Nanobody substitutions against a KTSC domain-containing protein

The target is a KTSC domain-containing protein from Azoarcus: MERYQNLSGRSSITGYEIGDGQIVVEYDDGSAYLFTKGSVGAGSVTEMARLARSGYGLYSYIAAVVKKRRAKRIR

The starting nanobody, numbered sequentially like the target, is: QVQLQESGGGLVQPGGSLRLSCAASGTFGKSLIVGWYRQAPGKERELVASILLSGSAKYAESVEGRFTISRDNVKNTLYLQMNSLKPEDTAMYYCRDFATDSWGQGTQVTVSS

Structure prediction before any mutation:
């Protein structure tokens, strides 16, 4: 699990892991979600991976574009 | 799609150990996250442990320190080492591939004195 840098200081996202066509996102309440190219599209997984590595905008992108409800809840 | 088959369940005494295996096909070895669930009679299915492709693992509080999840991505196999078993661990155990939302048929673990 990679640490999300949270460069804005305002995101509840704490960690992520990137796989082929897949990304896991972890939040400060301990919840985690799997996003796949099948559930959110390959373009969105690619953009989420880019934002995750940059430390900016991942939370806003999920809230505005992708939505958690399209993910598989892990915990 | 992924096909999953659990094995290794059985009847064991309290304090005993079992090792569960989940044989998988297809893209299982490339799945970012896989895990073990259990379901006792009359209860909801609960997450026992999960493991990322990187090997990072998480456990339910009730099994932490007693159970160890591992994966072999070359053999497409998921394992659950269960030590210090308690009657409360009695359940049907299922493996899950989160990416494909695939489940095995389950293997029964029964812990009784």
């Amino acid at each position: 699990m990679e640490r999300y840098q949270n460069l804005s200081g305002r995101s509840s996202i704490t960690g992520y892991e990137i796989g082929d066509g897949q990304i896991v996102v972890e939040y400060d309440d301990g919840s985690a979600y799997l996003f796949t190219k099948g559930s959110v599209g390959a373009g969105s997984v690619t953009e989420m991976a880019r934002l995750a590595r940059s430390g900016y905008g991942l939370y806003s992108y999920i809230a505005a574009v992708v939505k958690k409800r399209r993910a598989k809840r892990i915990r | 799609q992924v096909q999953l088959q659990e094995s290794g369940g059985g009847l064991v005494q309290p304090g005993g150990s079992l090792r569960l295996s989940c044989a998988a096909s297809g893209t299982f070895g490339k799945s970012l996250i896989v895990g073990w669930y259990r379901q006792a009679p009359g209860k909801e299915r609960e997450l026992v442990a999960s493991i990322l492709l990187s090997g990072s693992a998480k456990y339910a509080e009730s099994v932490e320190g007693r159970f160890t999840i591992s994966r072999d991505n070359v053999k497409n196999t998921l394992y659950l080492q269960m030590n210090s078993l308690k009657p409360e661990d009695t359940a049907m155990y299922y493996c899950r591939d989160f990416a494909t939302d695939s489940w095995g048929q389950g293997t029964q673990v029964t812990v009784s004195s």

All structures and binding outcomes here are computed predictions, with no experiments behind them.

What do S56D in CDR2 and A99P in CDR3 do to the starting design?

Result: The pair is expected to help, and both substitutions are kept. Ser56 only grazes the target's Met1, whereas Asp56 makes a backbone hydrogen bond to target Arg75. Pro99 packs against target Gln22 and Leu34, which alanine hardly reaches, and the binder's Phe98 gains a backbone hydrogen bond to target Lys72. Either substitution could be responsible.

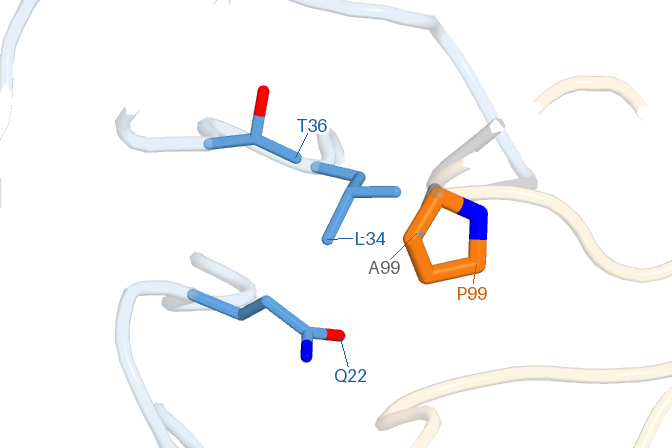
A99P near target Gln22, Leu34 and Thr36, with the old side chain gray, the new one orange and the target's residues blue. Throughout, dashed lines are the polar contacts of just the one model drawn; the text counts only contacts that most of the models share.

How does the best design so far respond to F98T and P99D in CDR3?

Result: Predicted binding is far worse, with no reliable pose. Phe98 had rested on target Ile74, and Pro99 on target Gln22 and Leu34. Small polar and charged side chains probably suit this largely nonpolar surface poorly.

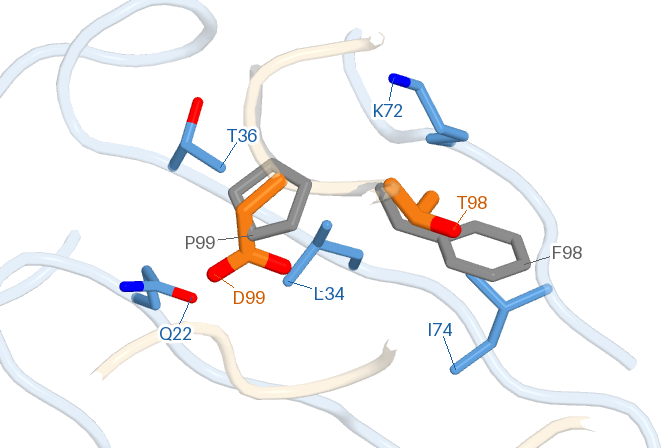
F98T and P99D laid onto the earlier design's pose, with target Gln22, Leu34, Lys72 and Ile74.

What about S31R in CDR1 with K58T in CDR2?

Result: The variant is predicted to bind worse. Arg31, like serine, only brushes target Gln22. Thr58 keeps lysine's packing on target Arg75 and adds a hydrogen bond to it, but the binder's Leu32 loses touch with target Ile18. Neither substitution can be singled out.

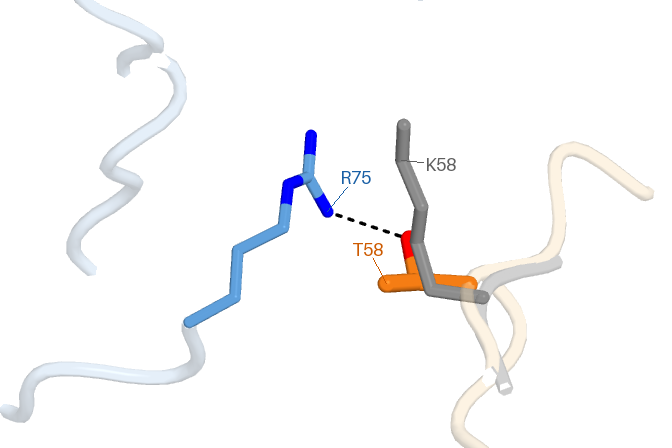
K58T beside target Arg75.

What happens with L32Y in CDR1?

Result: This is expected to hurt badly. Leu32 lies against target Glu17, Ile18, Gly19, Gln22, Ile23 and Val24, with a backbone hydrogen bond to Gln22. Tyrosine yields no dependable pose, perhaps because its ring is too large for this site.

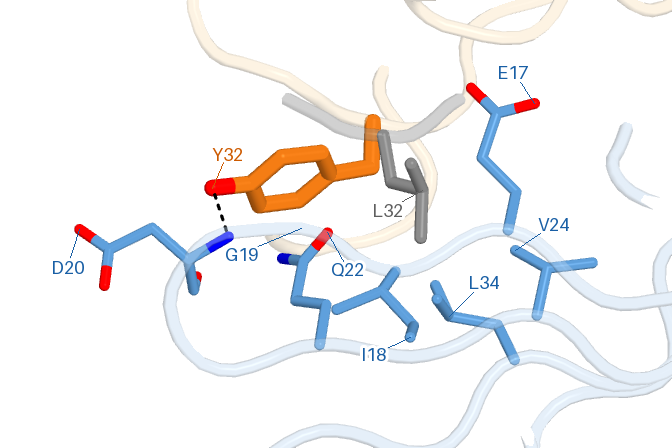
L32Y among target Glu17, Ile18, Gly19, Gln22 and Val24.

How do L52Q and S54G in CDR2 fare?

Result: Together they are predicted to bind much worse. Gln52 trades leucine's packing on target Glu17 and Val24 for hydrogen bonds to target Glu17 and Arg75. Gly54 keeps the backbone bond to Glu17 but, lacking serine's hydroxyl, loses the bonds to that glutamate's side chain and the target's Met1 backbone. The new polar contacts apparently do not repay these losses.

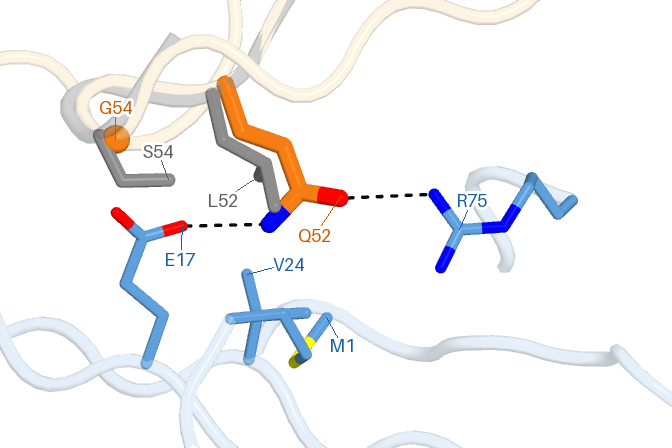
L52Q and S54G with target Met1, Glu17, Val24 and Arg75.

What follows from S50V in CDR2 and R96K in CDR3?

Result: A large loss in binding is predicted, and no convincing complex emerges. Ser50 had scarcely touched target Arg75, and Arg96 sat near the like charge of target Lys72. These contacts do not explain the outcome.

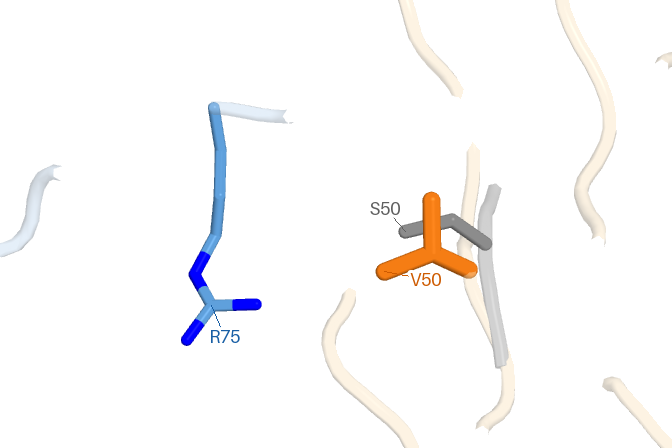
S50V near target Arg75.

How does L32F in CDR1 compare with the best design so far?

Result: It is predicted to bind far worse. Phe32 holds no steady contact with the target, giving up leucine's packing and its backbone bond to target Gln22. Phenylalanine lacks tyrosine's hydroxyl, so the bulky ring is the likely problem for both.

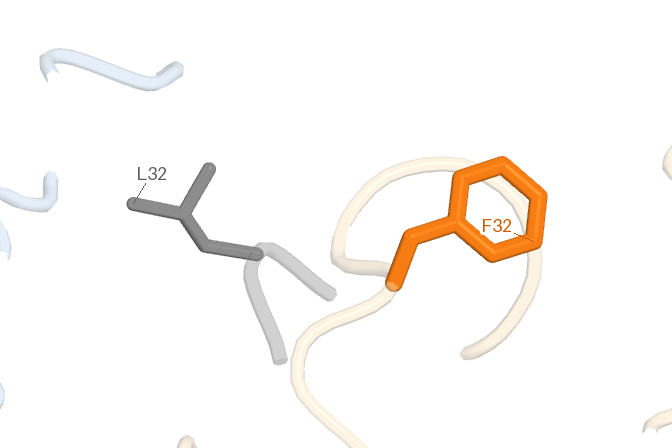
L32F, with the earlier binder laid onto the new pose and no target residues drawn.

What is the effect of L52V in CDR2 with D101K in CDR3?

Result: The combination is expected to hurt greatly and gives no trustworthy pose. Valine shortens a side chain that packed on target Glu17 and Val24. Lysine reverses a charge at the edge of target Lys72 and might repel it. This variant cannot separate the two effects.

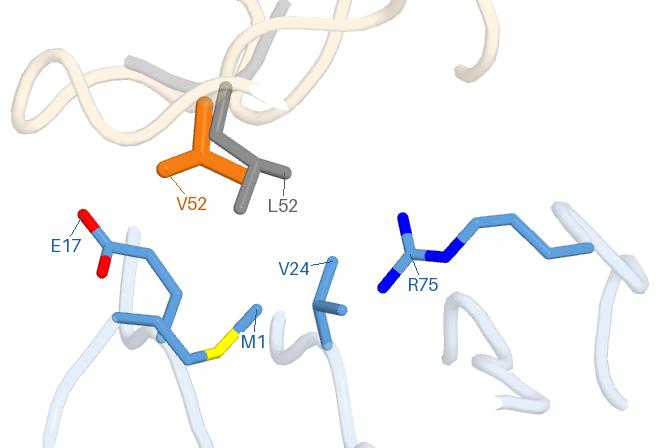
L52V with target Met1, Glu17, Val24 and Arg75.

What does L53D in CDR2 do?

Result: Binding is predicted to be much worse. Leu53 merely skims target Glu17, but aspartate puts a negative charge beside it, and the binder's Ser54 loses its backbone hydrogen bond to that glutamate. Repulsion plausibly displaces the loop.

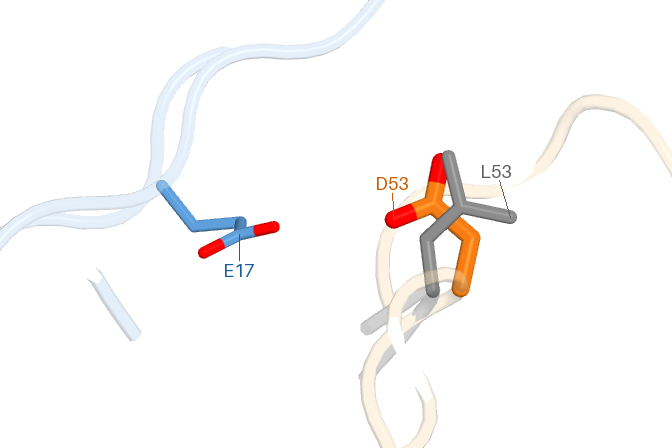
L53D beside target Glu17.

How does D101P in CDR3 turn out?

Result: This substitution is expected to hurt a great deal. Both aspartate and proline have only marginal contact with target Lys72. Elsewhere, however, the binder's Ser54 loses its hydrogen bonds to target Glu17, and Phe98 its bond to Lys72, although Lys58 gains a salt bridge with target Glu26. Proline's restricted backbone, or the missing charge, may shift the whole binder.

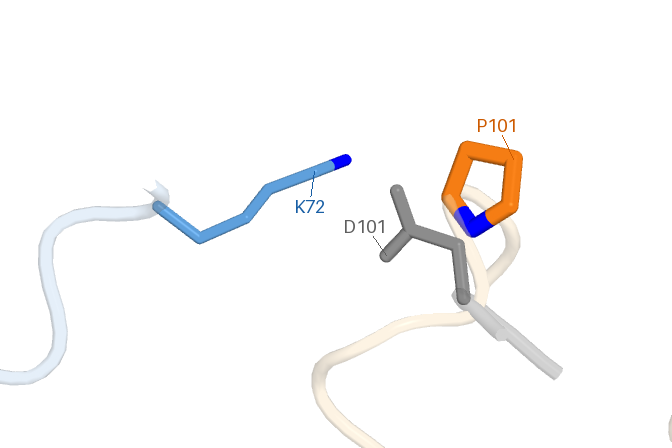
D101P near target Lys72.

What changes with L52I in CDR2?

Result: The variant is predicted to bind worse. Ile52 still packs on target Glu17 but exchanges target Val24 for Met1, while the binder's Ser54 loses its backbone bond to Glu17. Since isoleucine and leucine are the same size, shape seems to matter here.

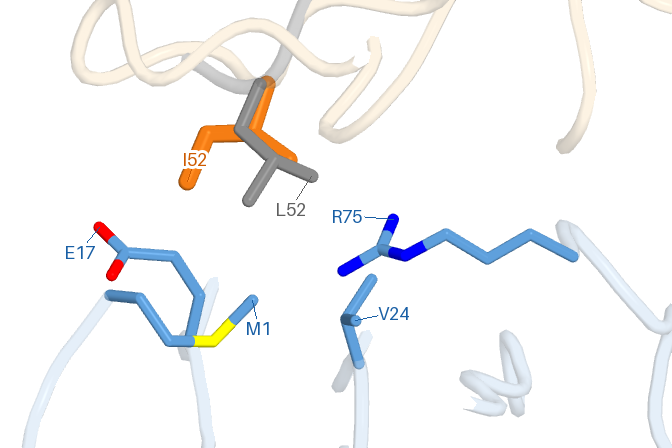
L52I with target Met1, Glu17, Val24 and Arg75.

Where does P99T in CDR3 leave the design?

Result: Predicted binding is essentially unchanged, and proline stays. Thr99 keeps the packing on target Gln22 and hydrogen-bonds to it, but no longer packs on target Leu34. The binder's Asp101 gains packing on target Lys72 as Phe98 loses its bond there. The trades appear to cancel.

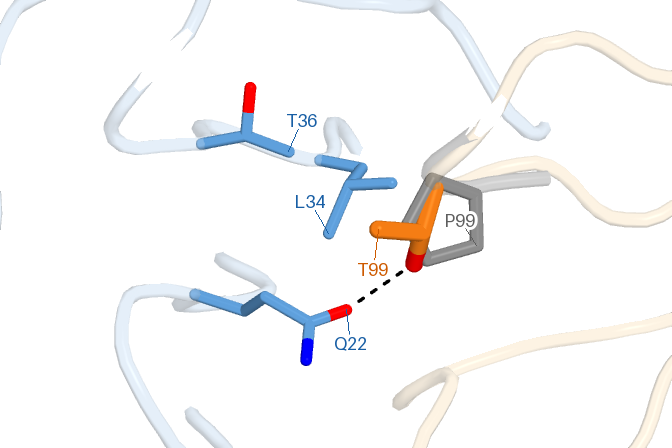
P99T with target Gln22, Leu34 and Thr36.

What comes of K30G and I33R in CDR1?

Result: The pair is predicted to bind far worse, with no reliable placement on the target. Lys30 had made a backbone hydrogen bond to target Gln22, and Ile33 had packed on target Leu34 and Ile74. Arginine's charge probably suits that hydrophobic patch poorly, though glycine could also loosen the loop.

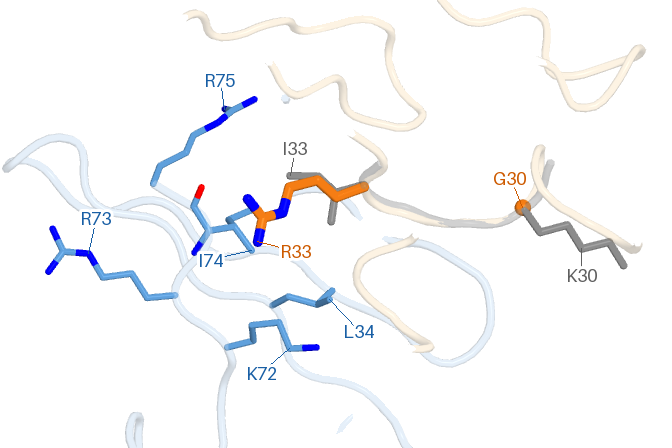
I33R and K30G laid onto the earlier design's pose, with target Leu34, Lys72, Ile74 and Arg75.

How do S50V in CDR2 and F98W in CDR3 perform together?

Result: They are expected to hurt severely. Val50 reaches target Ile74, and Trp98 keeps phenylalanine's contacts while adding a hydrogen bond to the target's Arg73 backbone. The binder's Lys58 loses its packing on target Arg75, but the contacts hardly explain so large a decline. Both variants containing S50V fare badly, which casts suspicion on it without isolating it.

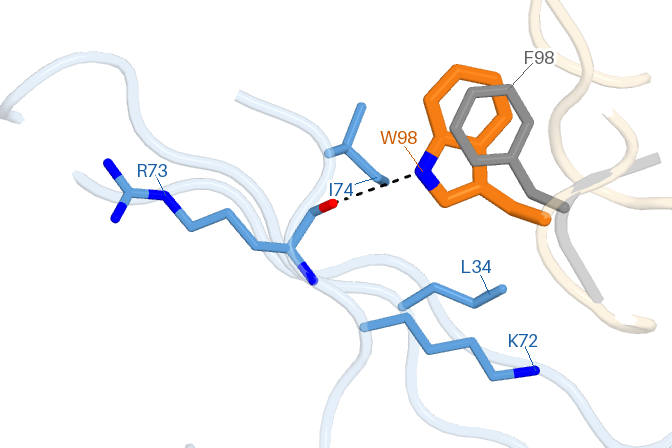
F98W with target Leu34, Lys72, Arg73 and Ile74.

What about L32V in CDR1 with K58R in CDR2?

Result: This variant is predicted to bind better and becomes the best design so far. Val32 covers less of the target than leucine but keeps the packing on Glu17, Gln22 and Val24 and the backbone bond to Gln22. Arg58 still packs on target Arg75, despite their like charges, and adds a salt bridge with target Glu26. That bridge may contribute, but neither substitution is tested alone.

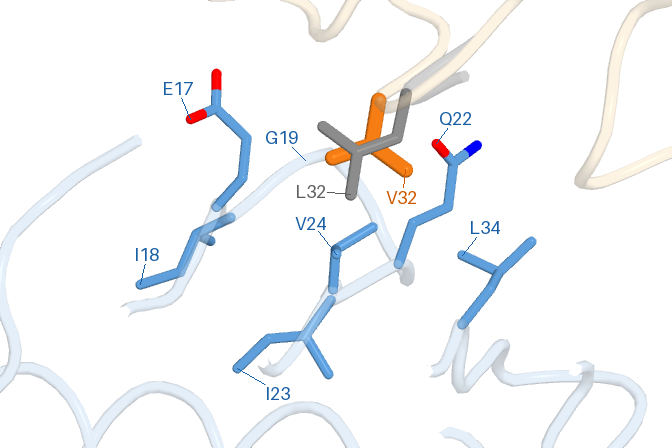
L32V among target Glu17, Ile18, Gly19, Gln22, Ile23 and Val24.

What happens with V32D in CDR1 and S54A in CDR2?

Result: Expected binding falls sharply, and no credible pose is found. Aspartate brings a negative charge to where valine packed on target Glu17 and Val24. Alanine removes the hydroxyl with which Ser54 bonded to target Glu17 and the Met1 backbone. Either could be costly.

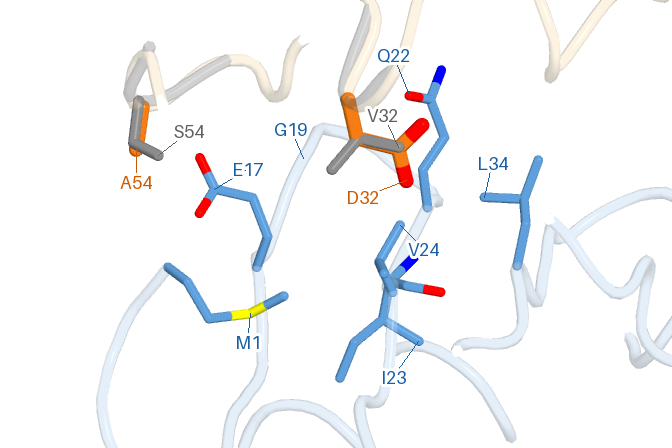
V32D and S54A laid onto the earlier design's pose, with target Met1, Glu17, Gln22 and Val24.

What does L52V in CDR2 do by itself?

Result: It is expected to help greatly and is carried forward. Val52 packs on target Met1 and Glu17, just as leucine does in this background. The gains lie elsewhere: the binder's Ile33 now packs on target Val24, and Asp56 hydrogen-bonds to the target's Met1 backbone. Being smaller than leucine or isoleucine, valine may let the binder settle closer. This points to D101K in the earlier pairing, although the background has also changed.

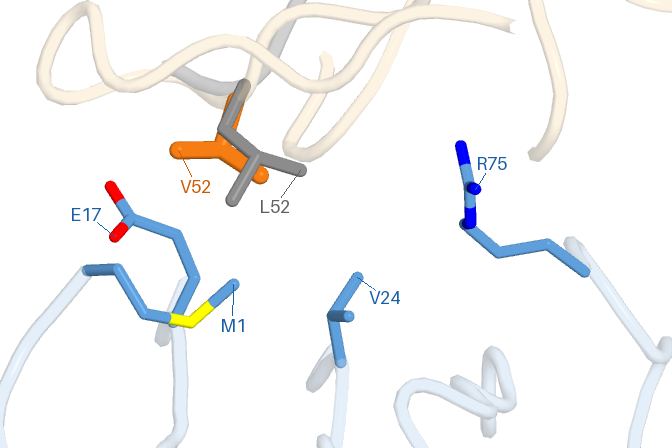
L52V with target Met1, Glu17, Val24 and Arg75.

How does S31T in CDR1 fare?

Result: Predicted binding is worse. Serine and threonine both make only glancing contact with target Gln22, so the contacts offer no explanation.

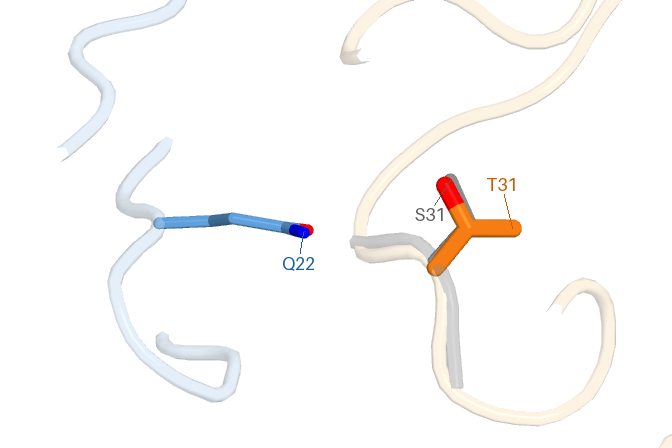
S31T near target Gln22.

What is the effect of V32N in CDR1 with F98Y in CDR3?

Result: The variant is predicted to bind much worse and has no dependable pose. Asparagine puts a polar amide where valine packed along target Glu17 to Gly19, Gln22 and Val24. Tyrosine adds a hydroxyl to the ring resting on target Ile74. Both add polarity at packing contacts, and either may be responsible.

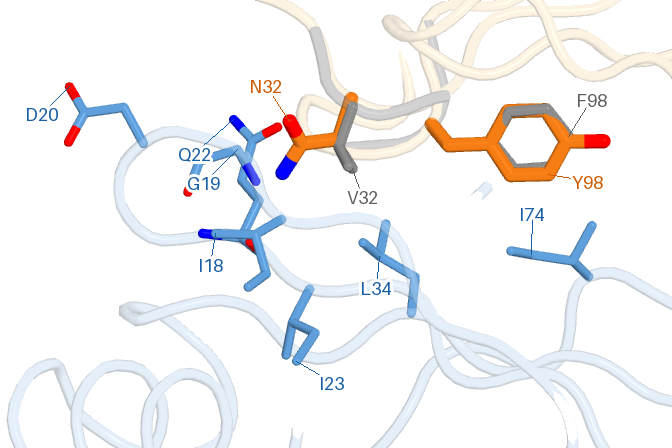
V32N and F98Y laid onto the earlier design's pose, with target Ile18, Gly19, Gln22 and Ile74.

The best design overall carries L32V, L52V, S56D, K58R and A99P, and is predicted, with a confidently modelled interface, to bind far better than the start: QVQLQESGGGLVQPGGSLRLSCAASGTFGKSVIVGWYRQAPGKERELVASIVLSGDARYAESVEGRFTISRDNVKNTLYLQMNSLKPEDTAMYYCRDFPTDSWGQGTQVTVSS

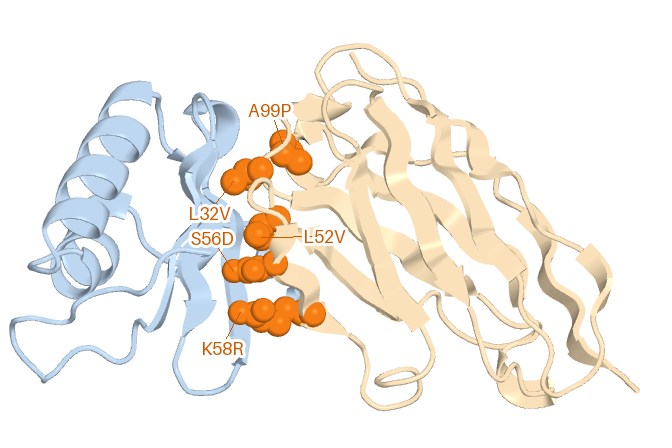
The final complex, with the target pale blue, the binder pale orange and side chains that differ from the start as orange spheres.

The predictions favor compact nonpolar side chains at the heart of this interface: valine or leucine at binder position 32, against the target's strands around Gly19 and Gln22, and valine at 52, against target Met1 and Glu17. The binder's Ile33 and Phe98 cover the target's hydrophobic patch, with Ile33 on Val24, Leu34 and Ile74 and Phe98 on Ile74. Proline and threonine serve about equally at binder position 99.

Around this core, the favored design pairs binder Ser54 with target Glu17, Asp56 with the target's Met1 backbone, Arg58 with target Glu26, and Asp101 with target Lys72. The predictions argue against aromatic rings at binder position 32, threonine at 31, isoleucine at 52, aspartate at 53 and proline at 101. Polar replacements at 32, 33, 52 and 98, and removal of the Ser54 hydroxyl, also look unfavorable, though they appear only in paired substitutions.